Mutating a nanobody against a VapC family toxin

The target was a VapC family toxin, possibly a single domain of it, from a type II toxin-antitoxin system of Myxococcales.

Target sequence: MRLLLDTCALLWFVDDADQLSATARQQLADGDNEVFVSVASYWEIVIKYHKGRLELPCEPDEWFSAAVAEDALLDVEAPDITALHRLGSPGEHKDPFDRLLIATASRLDLAIVTSDVRFAPYGVKVVW

The site combined helices and loops, and the binder was a nanobody (VHH).

Starting sequence: EVQLVESGGGLVQAGGSLRLSCVASGIITDDTLMAWYRQPPGNERDWVATILYGITYYADSVKGRFTVSRDNAKNTLYLQMNSLEPEDTATYYCWDDRNGIWGQGTLVTVSS

Computed backbone of the complex, before any changes:
Amino acid sequence: MRLLLDTCALLWFVDDADQLSATARQQLADGDNEVFVSVASYWEIVIKYHKGRLELPCEPDEWFSAAVAEDALLDVEAPDITALHRLGSPGEHKDPFDRLLIATASRLDLAIVTSDVRFAPYGVKVVW
Amino acid sequence: EVQLVESGGGLVQAGGSLRLSCVASGIITDDTLMAWYRQPPGNERDWVATILYGITYYADSVKGRFTVSRDNAKNTLYLQMNSLEPEDTATYYCWDDRNGIWGQGTLVTVSS
């Protein structure tokens, strides 16, 4: 499978945290799966870190580079914004980072690793 | 109800510069994802640039030549276009992702 981590799933995956579901952990550990991370998640982490809402052991750029290298993640250098206007109205789910992840997953046919139930109504594949 | 009005388009020779503006009638905040698109004559609307929290993304065709920015105090999105080429000829549109709305567009014509 080709998997895209949402921001929380990325953080939990790197930390080997208990919040990562057994299904997500198994799929992310499967050597036959390609695991992608989006620049949208990097920038969400940067913003939260600078606002004091996220603790990291080092600067976000160092943290993200190490995570990509150590876990063999495939980065998506630019969010695929082309499909964003095709997602329709945001409705109740207005988080711009989540909408960027959904647009990227939809265009590249990726399954999103997320515990957030609000992703499924967009018609993207969800793993949790 | 938010409305978007683009301005700053016109006729310019190749190698020239233009600055586009998109004024929103409502409040823009840093967490409002906004973008520029363009529609060349007889073609579909193509993505140009995006801004979110001051972070910018660009289509490969404009990277290094165009700069998107915004001034939240003025509810205005900008597109600085440098080193314009005839292939940049299009109607340029502003997009507000929070509200799901387009502006009416501003025409840019780049002559050789």

Residues are numbered sequentially along each chain, not by an antibody scheme. All structures and binding outcomes were computed, not measured. Every mutation was made in the nanobody, on the best version so far, called the working design.

Mutant 1. p.Leu52Ile changed a CDR2 leucine that rested on target Pro96 and Phe97. Predicted affinity fell below that of the starting design. Isoleucine kept both partners, and nanobody Trp47 gained target Thr82, so the contacts alone did not explain the decline.

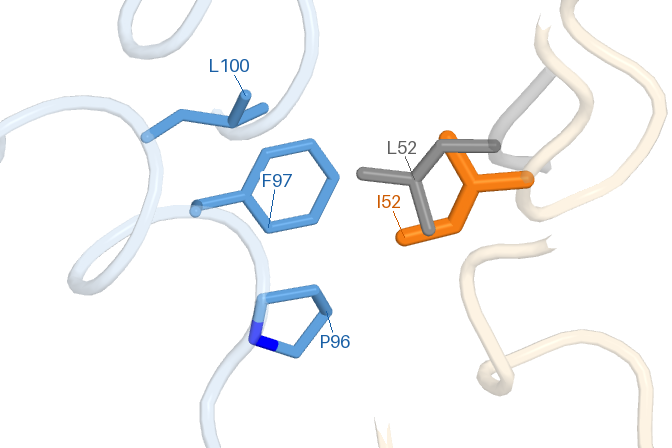
p.Leu52Ile near target Pro96, Phe97 and Leu100, with the old side chain gray, the new one orange and target residues blue. Only one of the repeated predictions is pictured each time, with dashes for its possible hydrogen bonds; the text goes by what most predictions agree on, which may be fewer bonds.

Mutant 2. p.Trp95Val and p.Asp97Val altered CDR3, where Trp95 lay against target His85, and Asp97 touched target Leu84 and formed a salt bridge with Arg99. The pair was predicted to impair binding. The nanobody adopted another pose, with both valines against target Ile81. Losing the ring, the charge or both may have unseated CDR3.

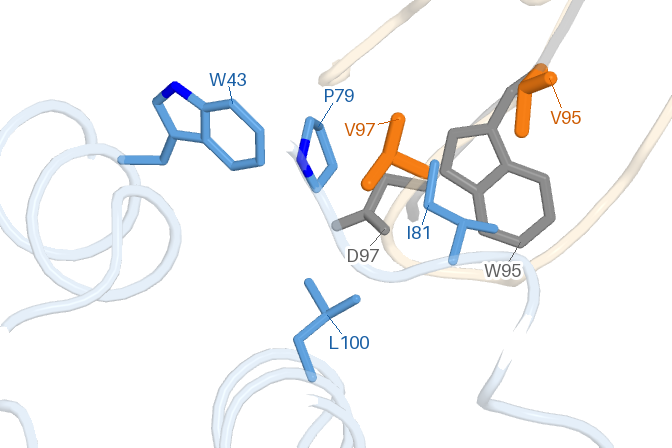
p.Trp95Val and p.Asp97Val near target Trp43, Pro79, Ile81 and Leu100, with the old binder overlaid on the new pose.

Mutant 3. p.Gly54Trp in CDR2 and p.Gly100Ser in CDR3 replaced glycines that had no steady target contact. This mutant was predicted to outperform the starting sequence and became the working design. Trp54 met target Ile47, while Ser100 hydrogen-bonded to target Ser89. Either the added hydrophobic cover or the polar bond could have been responsible.

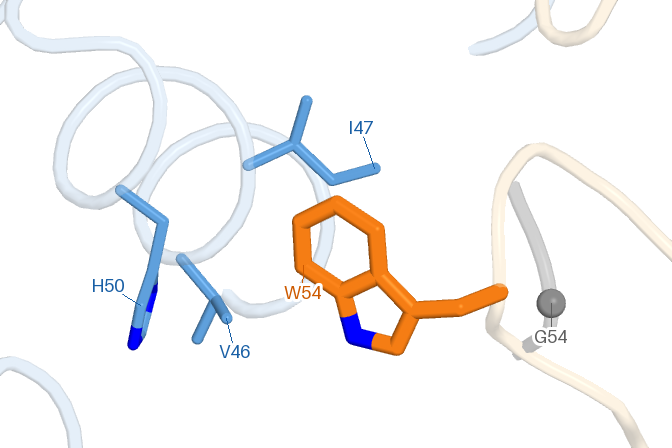
p.Gly54Trp near target Val46, Ile47 and His50.

Mutant 4. p.Leu52Asp and p.Tyr57Trp changed the leucine on target Pro96 and Phe97 and a CDR2 tyrosine spanning target Trp43, Ala78 and Pro79. The computed effect on binding was strongly unfavorable. No reliable pose emerged. Burying a carboxylate against nonpolar rings was a plausible cost, although this pair could not separate the mutations.

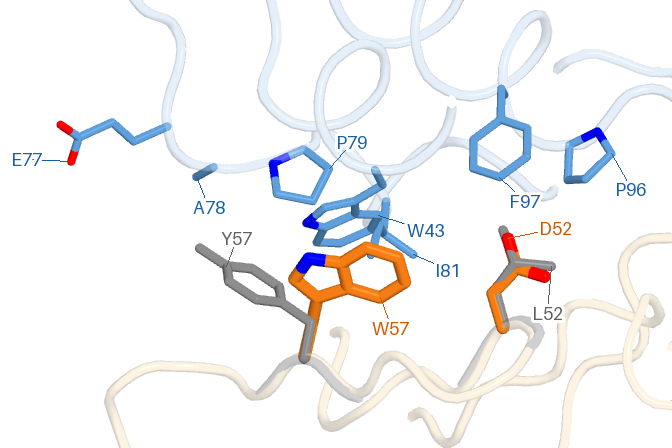
p.Leu52Asp and p.Tyr57Trp overlaid on the earlier pose, near target Trp43, Pro79, Pro96 and Phe97.

Mutant 5. p.Thr50Met lengthened a CDR2 residue that touched target Ile81. It was predicted to improve binding and joined the working design. Methionine kept Ile81 and reached target Trp43, while nanobody Asp46 gained a hydrogen bond to target Thr82. The flexible, nonpolar chain likely filled space that threonine had left open.

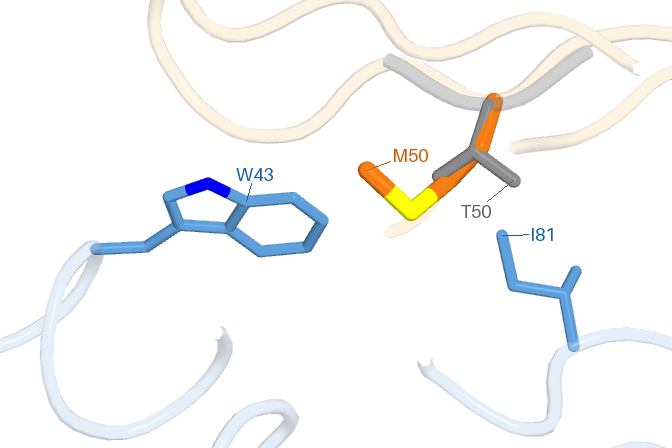
p.Thr50Met near target Trp43 and Ile81.

Mutant 6. p.Leu33Ala shortened a CDR1 leucine nestled among target Leu84, Pro96 and Leu100, while p.Leu52Tyr enlarged its neighbor on Pro96 and Phe97. Predicted affinity stood far below that of the working design. The model found no dependable pose. A cavity at position 33, crowding at 52 or both could have spoiled the fit.

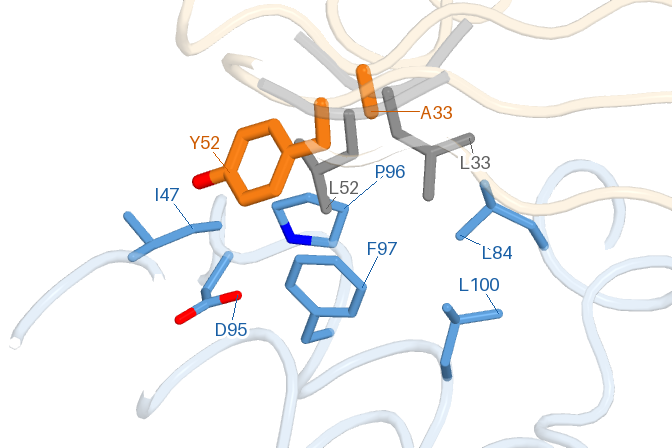
p.Leu33Ala and p.Leu52Tyr near target Leu84, Pro96, Phe97 and Leu100.

Mutant 7. p.Ile55Asn replaced a CDR2 isoleucine lying across target Trp43 and Ile47, and p.Arg98Leu replaced a CDR3 arginine that grazed target Lys94. Together, they were expected to compromise binding severely. Leu98 settled against Lys94, but Asn55 retained only Trp43, and the bond from nanobody Asp46 to target Thr82 disappeared. A polar amide may have suited this hydrophobic surface poorly, though neither mutation was tested alone.

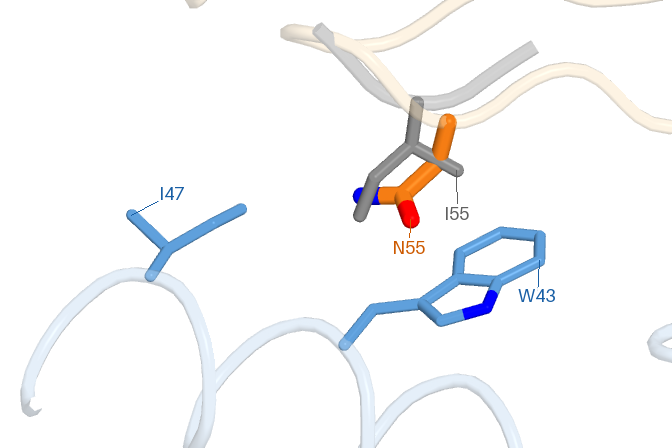
p.Ile55Asn near target Trp43 and Ile47.

Mutant 8. p.Leu52Met changed the leucine against target Pro96 and Phe97. In the model, this mutant bound less well than the working design. Both contacts survived, as they had with isoleucine, suggesting that leucine's particular shape mattered beyond its hydrophobicity.

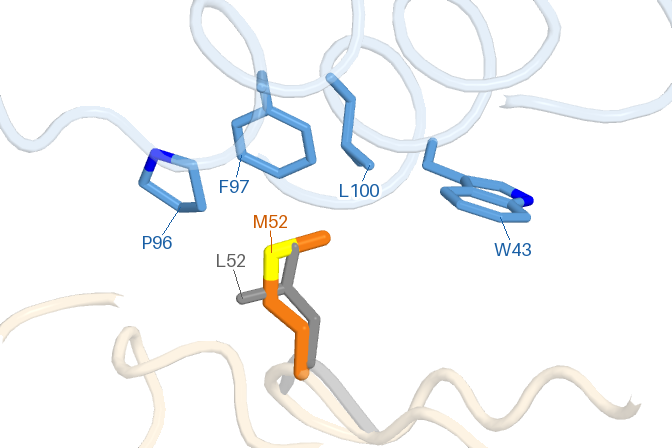
p.Leu52Met near target Trp43, Pro96, Phe97 and Leu100.

Mutant 9. p.Tyr53Arg replaced a CDR2 ring that leaned on target Ile47 and Phe97. The predicted effect was highly unfavorable for binding. Arginine kept Ile47, lost Phe97 and brought its positive charge close to target Lys51. Repulsion probably compounded the loss of aromatic packing.

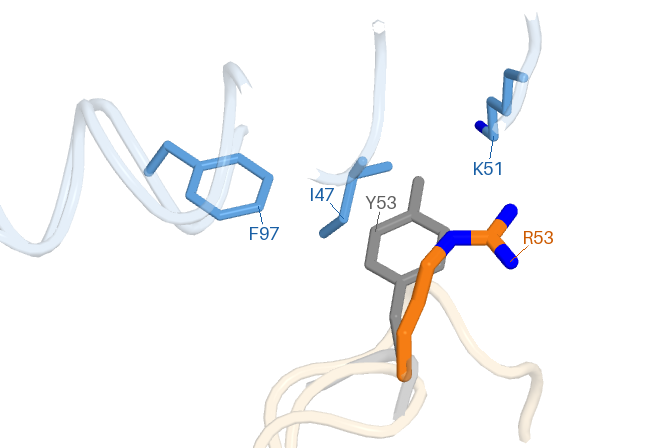
p.Tyr53Arg near target Ile47, Lys51 and Phe97.

Mutant 10. p.Tyr57Phe removed the hydroxyl from a ring now touching target Trp43, Pro79 and Ile81, while p.Asp97Asn neutralized the aspartate beside target Leu84 and Arg99. The pair was predicted to weaken binding greatly. Phe57 kept the same partners, and nanobody Trp95 gained Leu84. Asn97 left Leu84 and made only a hydrogen bond to Arg99, so the missing salt bridge was the likelier, though unisolated, cause.

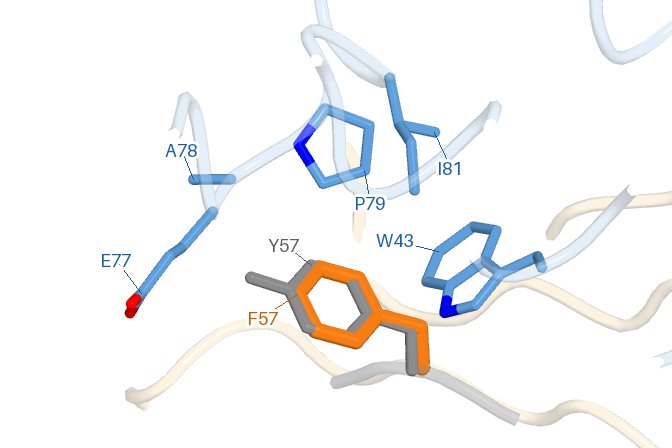
p.Tyr57Phe near target Trp43, Pro79 and Ile81.

Mutant 11. p.Leu33Glu changed the leucine among target Leu84, Pro96 and Leu100, and p.Arg98Lys changed the arginine brushing target Lys94. Computed affinity dropped well below that of the working design. No pose could be trusted. Placing a charge in a hydrophobic cluster seemed more likely to matter than the conservative swap at its edge.

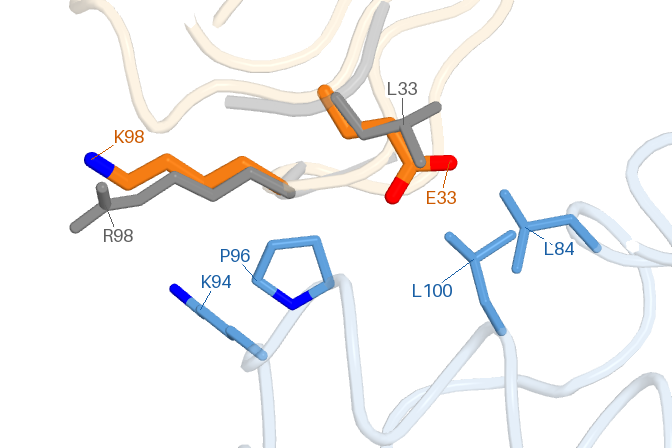
p.Leu33Glu and p.Arg98Lys overlaid on the earlier pose, near target Leu84, Lys94, Pro96 and Leu100.

Mutant 12. p.Leu52Pro substituted the leucine contacting target Pro96 and Phe97. If made, this change would be expected to compromise binding badly. Proline touched only Phe97. Its short ring apparently could not cover the same surface and may also have strained the CDR2 backbone.

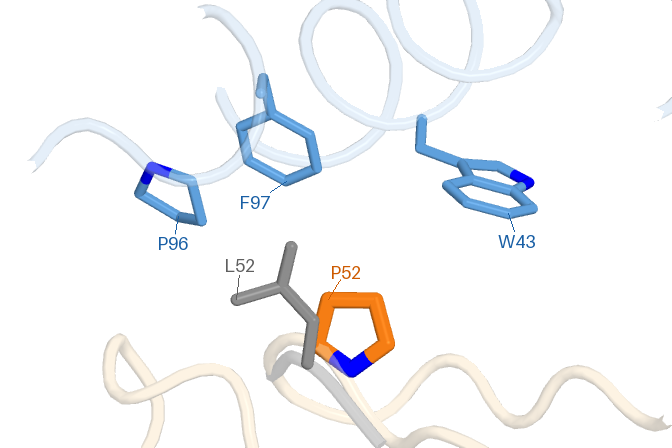
p.Leu52Pro near target Trp43, Pro96 and Phe97.

Mutant 13. p.Tyr57Trp enlarged the ring against target Trp43, Pro79 and Ile81. The mutant was predicted to perform about on par with the working design, which stayed unchanged. Tryptophan kept Trp43 and Pro79 but lost Ile81. This tolerance pointed to Asp52 as the trouble in mutant 4, although that mutant lacked Met50.

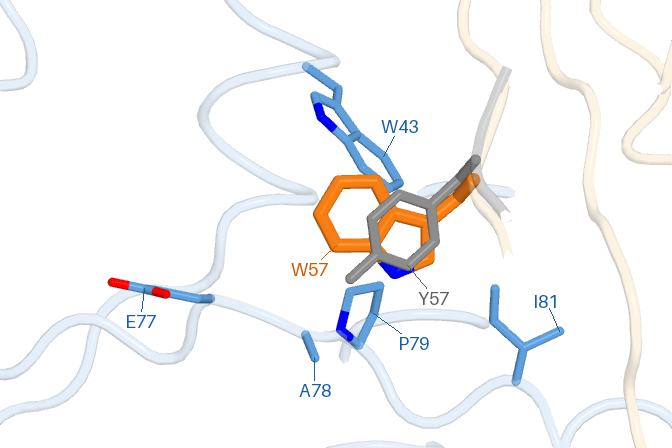
p.Tyr57Trp near target Trp43, Pro79 and Ile81.

Mutant 14. p.Leu52Phe put an aromatic ring in place of the leucine on target Pro96 and Phe97. Its modelled effect on binding was strongly unfavorable. Phenylalanine touched both, but nanobody Tyr53 lost target Phe97, suggesting that the extra bulk displaced a useful neighbor.

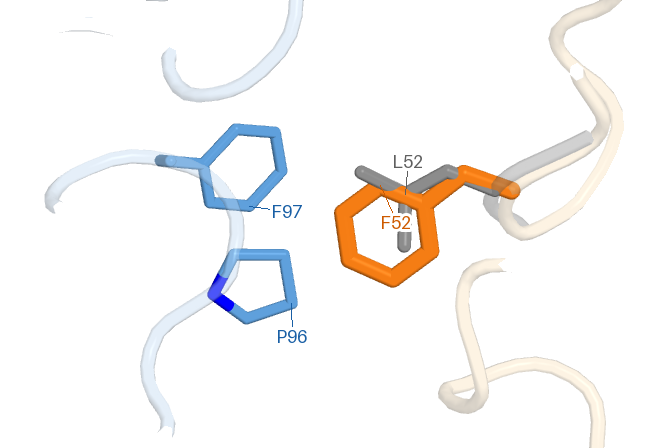
p.Leu52Phe near target Pro96 and Phe97.

Mutant 15. p.Tyr53His and p.Ile55Thr made two residues smaller and more polar: Tyr53 had touched target Ile47 and Phe97, and Ile55 target Trp43 and Ile47. The pair was predicted to impair binding severely. His53 lost Phe97 and Thr55 lost Ile47, although nanobody Asp97 added packing against target Arg99. Thinner hydrophobic cover at either position could explain the result.

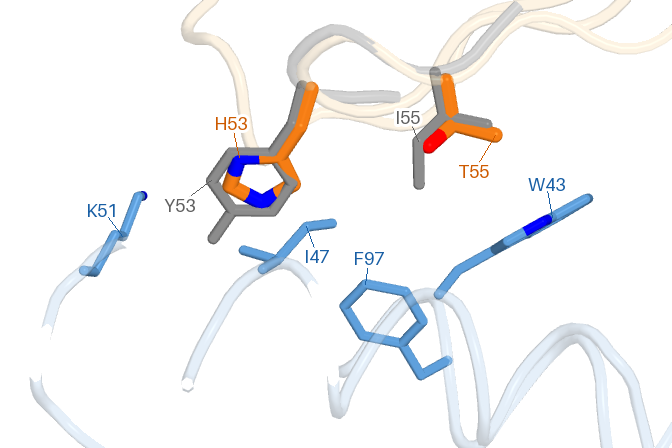
p.Tyr53His and p.Ile55Thr near target Trp43, Ile47, Lys51 and Phe97.

Mutant 16. p.Thr32Asn changed a CDR1 residue with no steady target contact. Predicted affinity rose above that of the working design, and the mutation was kept. Asparagine made no steady contact either. Elsewhere, nanobody Asp97 added packing against target Arg99 and Tyr57 lost target Ile81. These shifts did not clearly explain the gain, which may have been indirect.

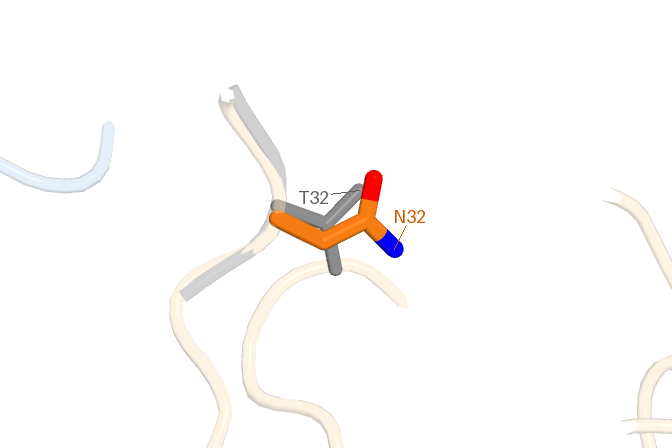
p.Thr32Asn, with no target residue close enough to be drawn.

Mutant 17. p.Tyr53Met exchanged the ring on target Ile47 and Phe97 for a flexible chain. This change was expected to weaken binding. Methionine retained Ile47 but lost Phe97, as arginine and histidine had, suggesting that spanning both took a large ring.

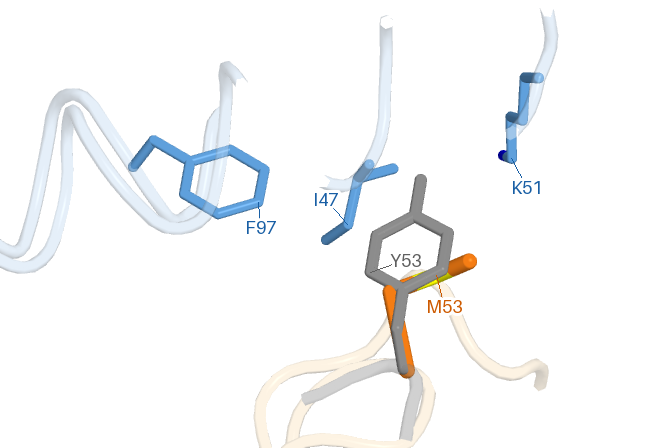
p.Tyr53Met near target Ile47, Lys51 and Phe97.

The best design was mutant 16, carrying p.Thr32Asn, p.Thr50Met, p.Gly54Trp and p.Gly100Ser. It was predicted to bind far better than the starting nanobody, with a confidently modelled interface.

Final sequence: EVQLVESGGGLVQAGGSLRLSCVASGIITDDNLMAWYRQPPGNERDWVAMILYWITYYADSVKGRFTVSRDNAKNTLYLQMNSLEPEDTATYYCWDDRNSIWGQGTLVTVSS

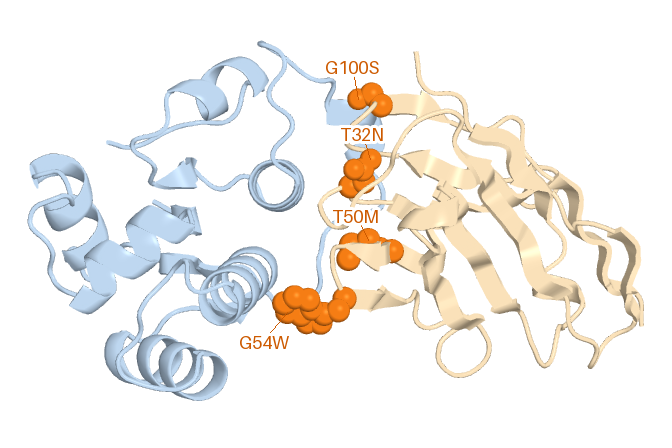
The final complex, with the target pale blue, the nanobody pale orange and side chains differing from the start as orange spheres.

The predictions favored closely fitted hydrophobic cover of this target. Nanobody leucines at 33 and 52 covered the target patch of Leu84, Pro96, Phe97 and Leu100, with Leu52 beating every replacement tried. Tyr53 bridged target Ile47 and Phe97. Around target Trp43, the models favored Met50, Ile55 and an aromatic residue at 57, where tyrosine and tryptophan did about equally well. Trp54 extended the cover to target Ile47 and His50.

At the margins, the preferred design paired nanobody Asp97 with target Arg99, Ser100 with target Ser89 and Asp46 with target Thr82, and held Trp95 against target His85. Support for positions 33, 54, 55, 95, 97 and 100 came only from paired mutations, and the preference for Asn32 remained unexplained. The predictions argued against charged or small polar residues on the hydrophobic patches, reshaping position 52, placing a positive charge near target Lys51 and giving up the salt bridge to target Arg99.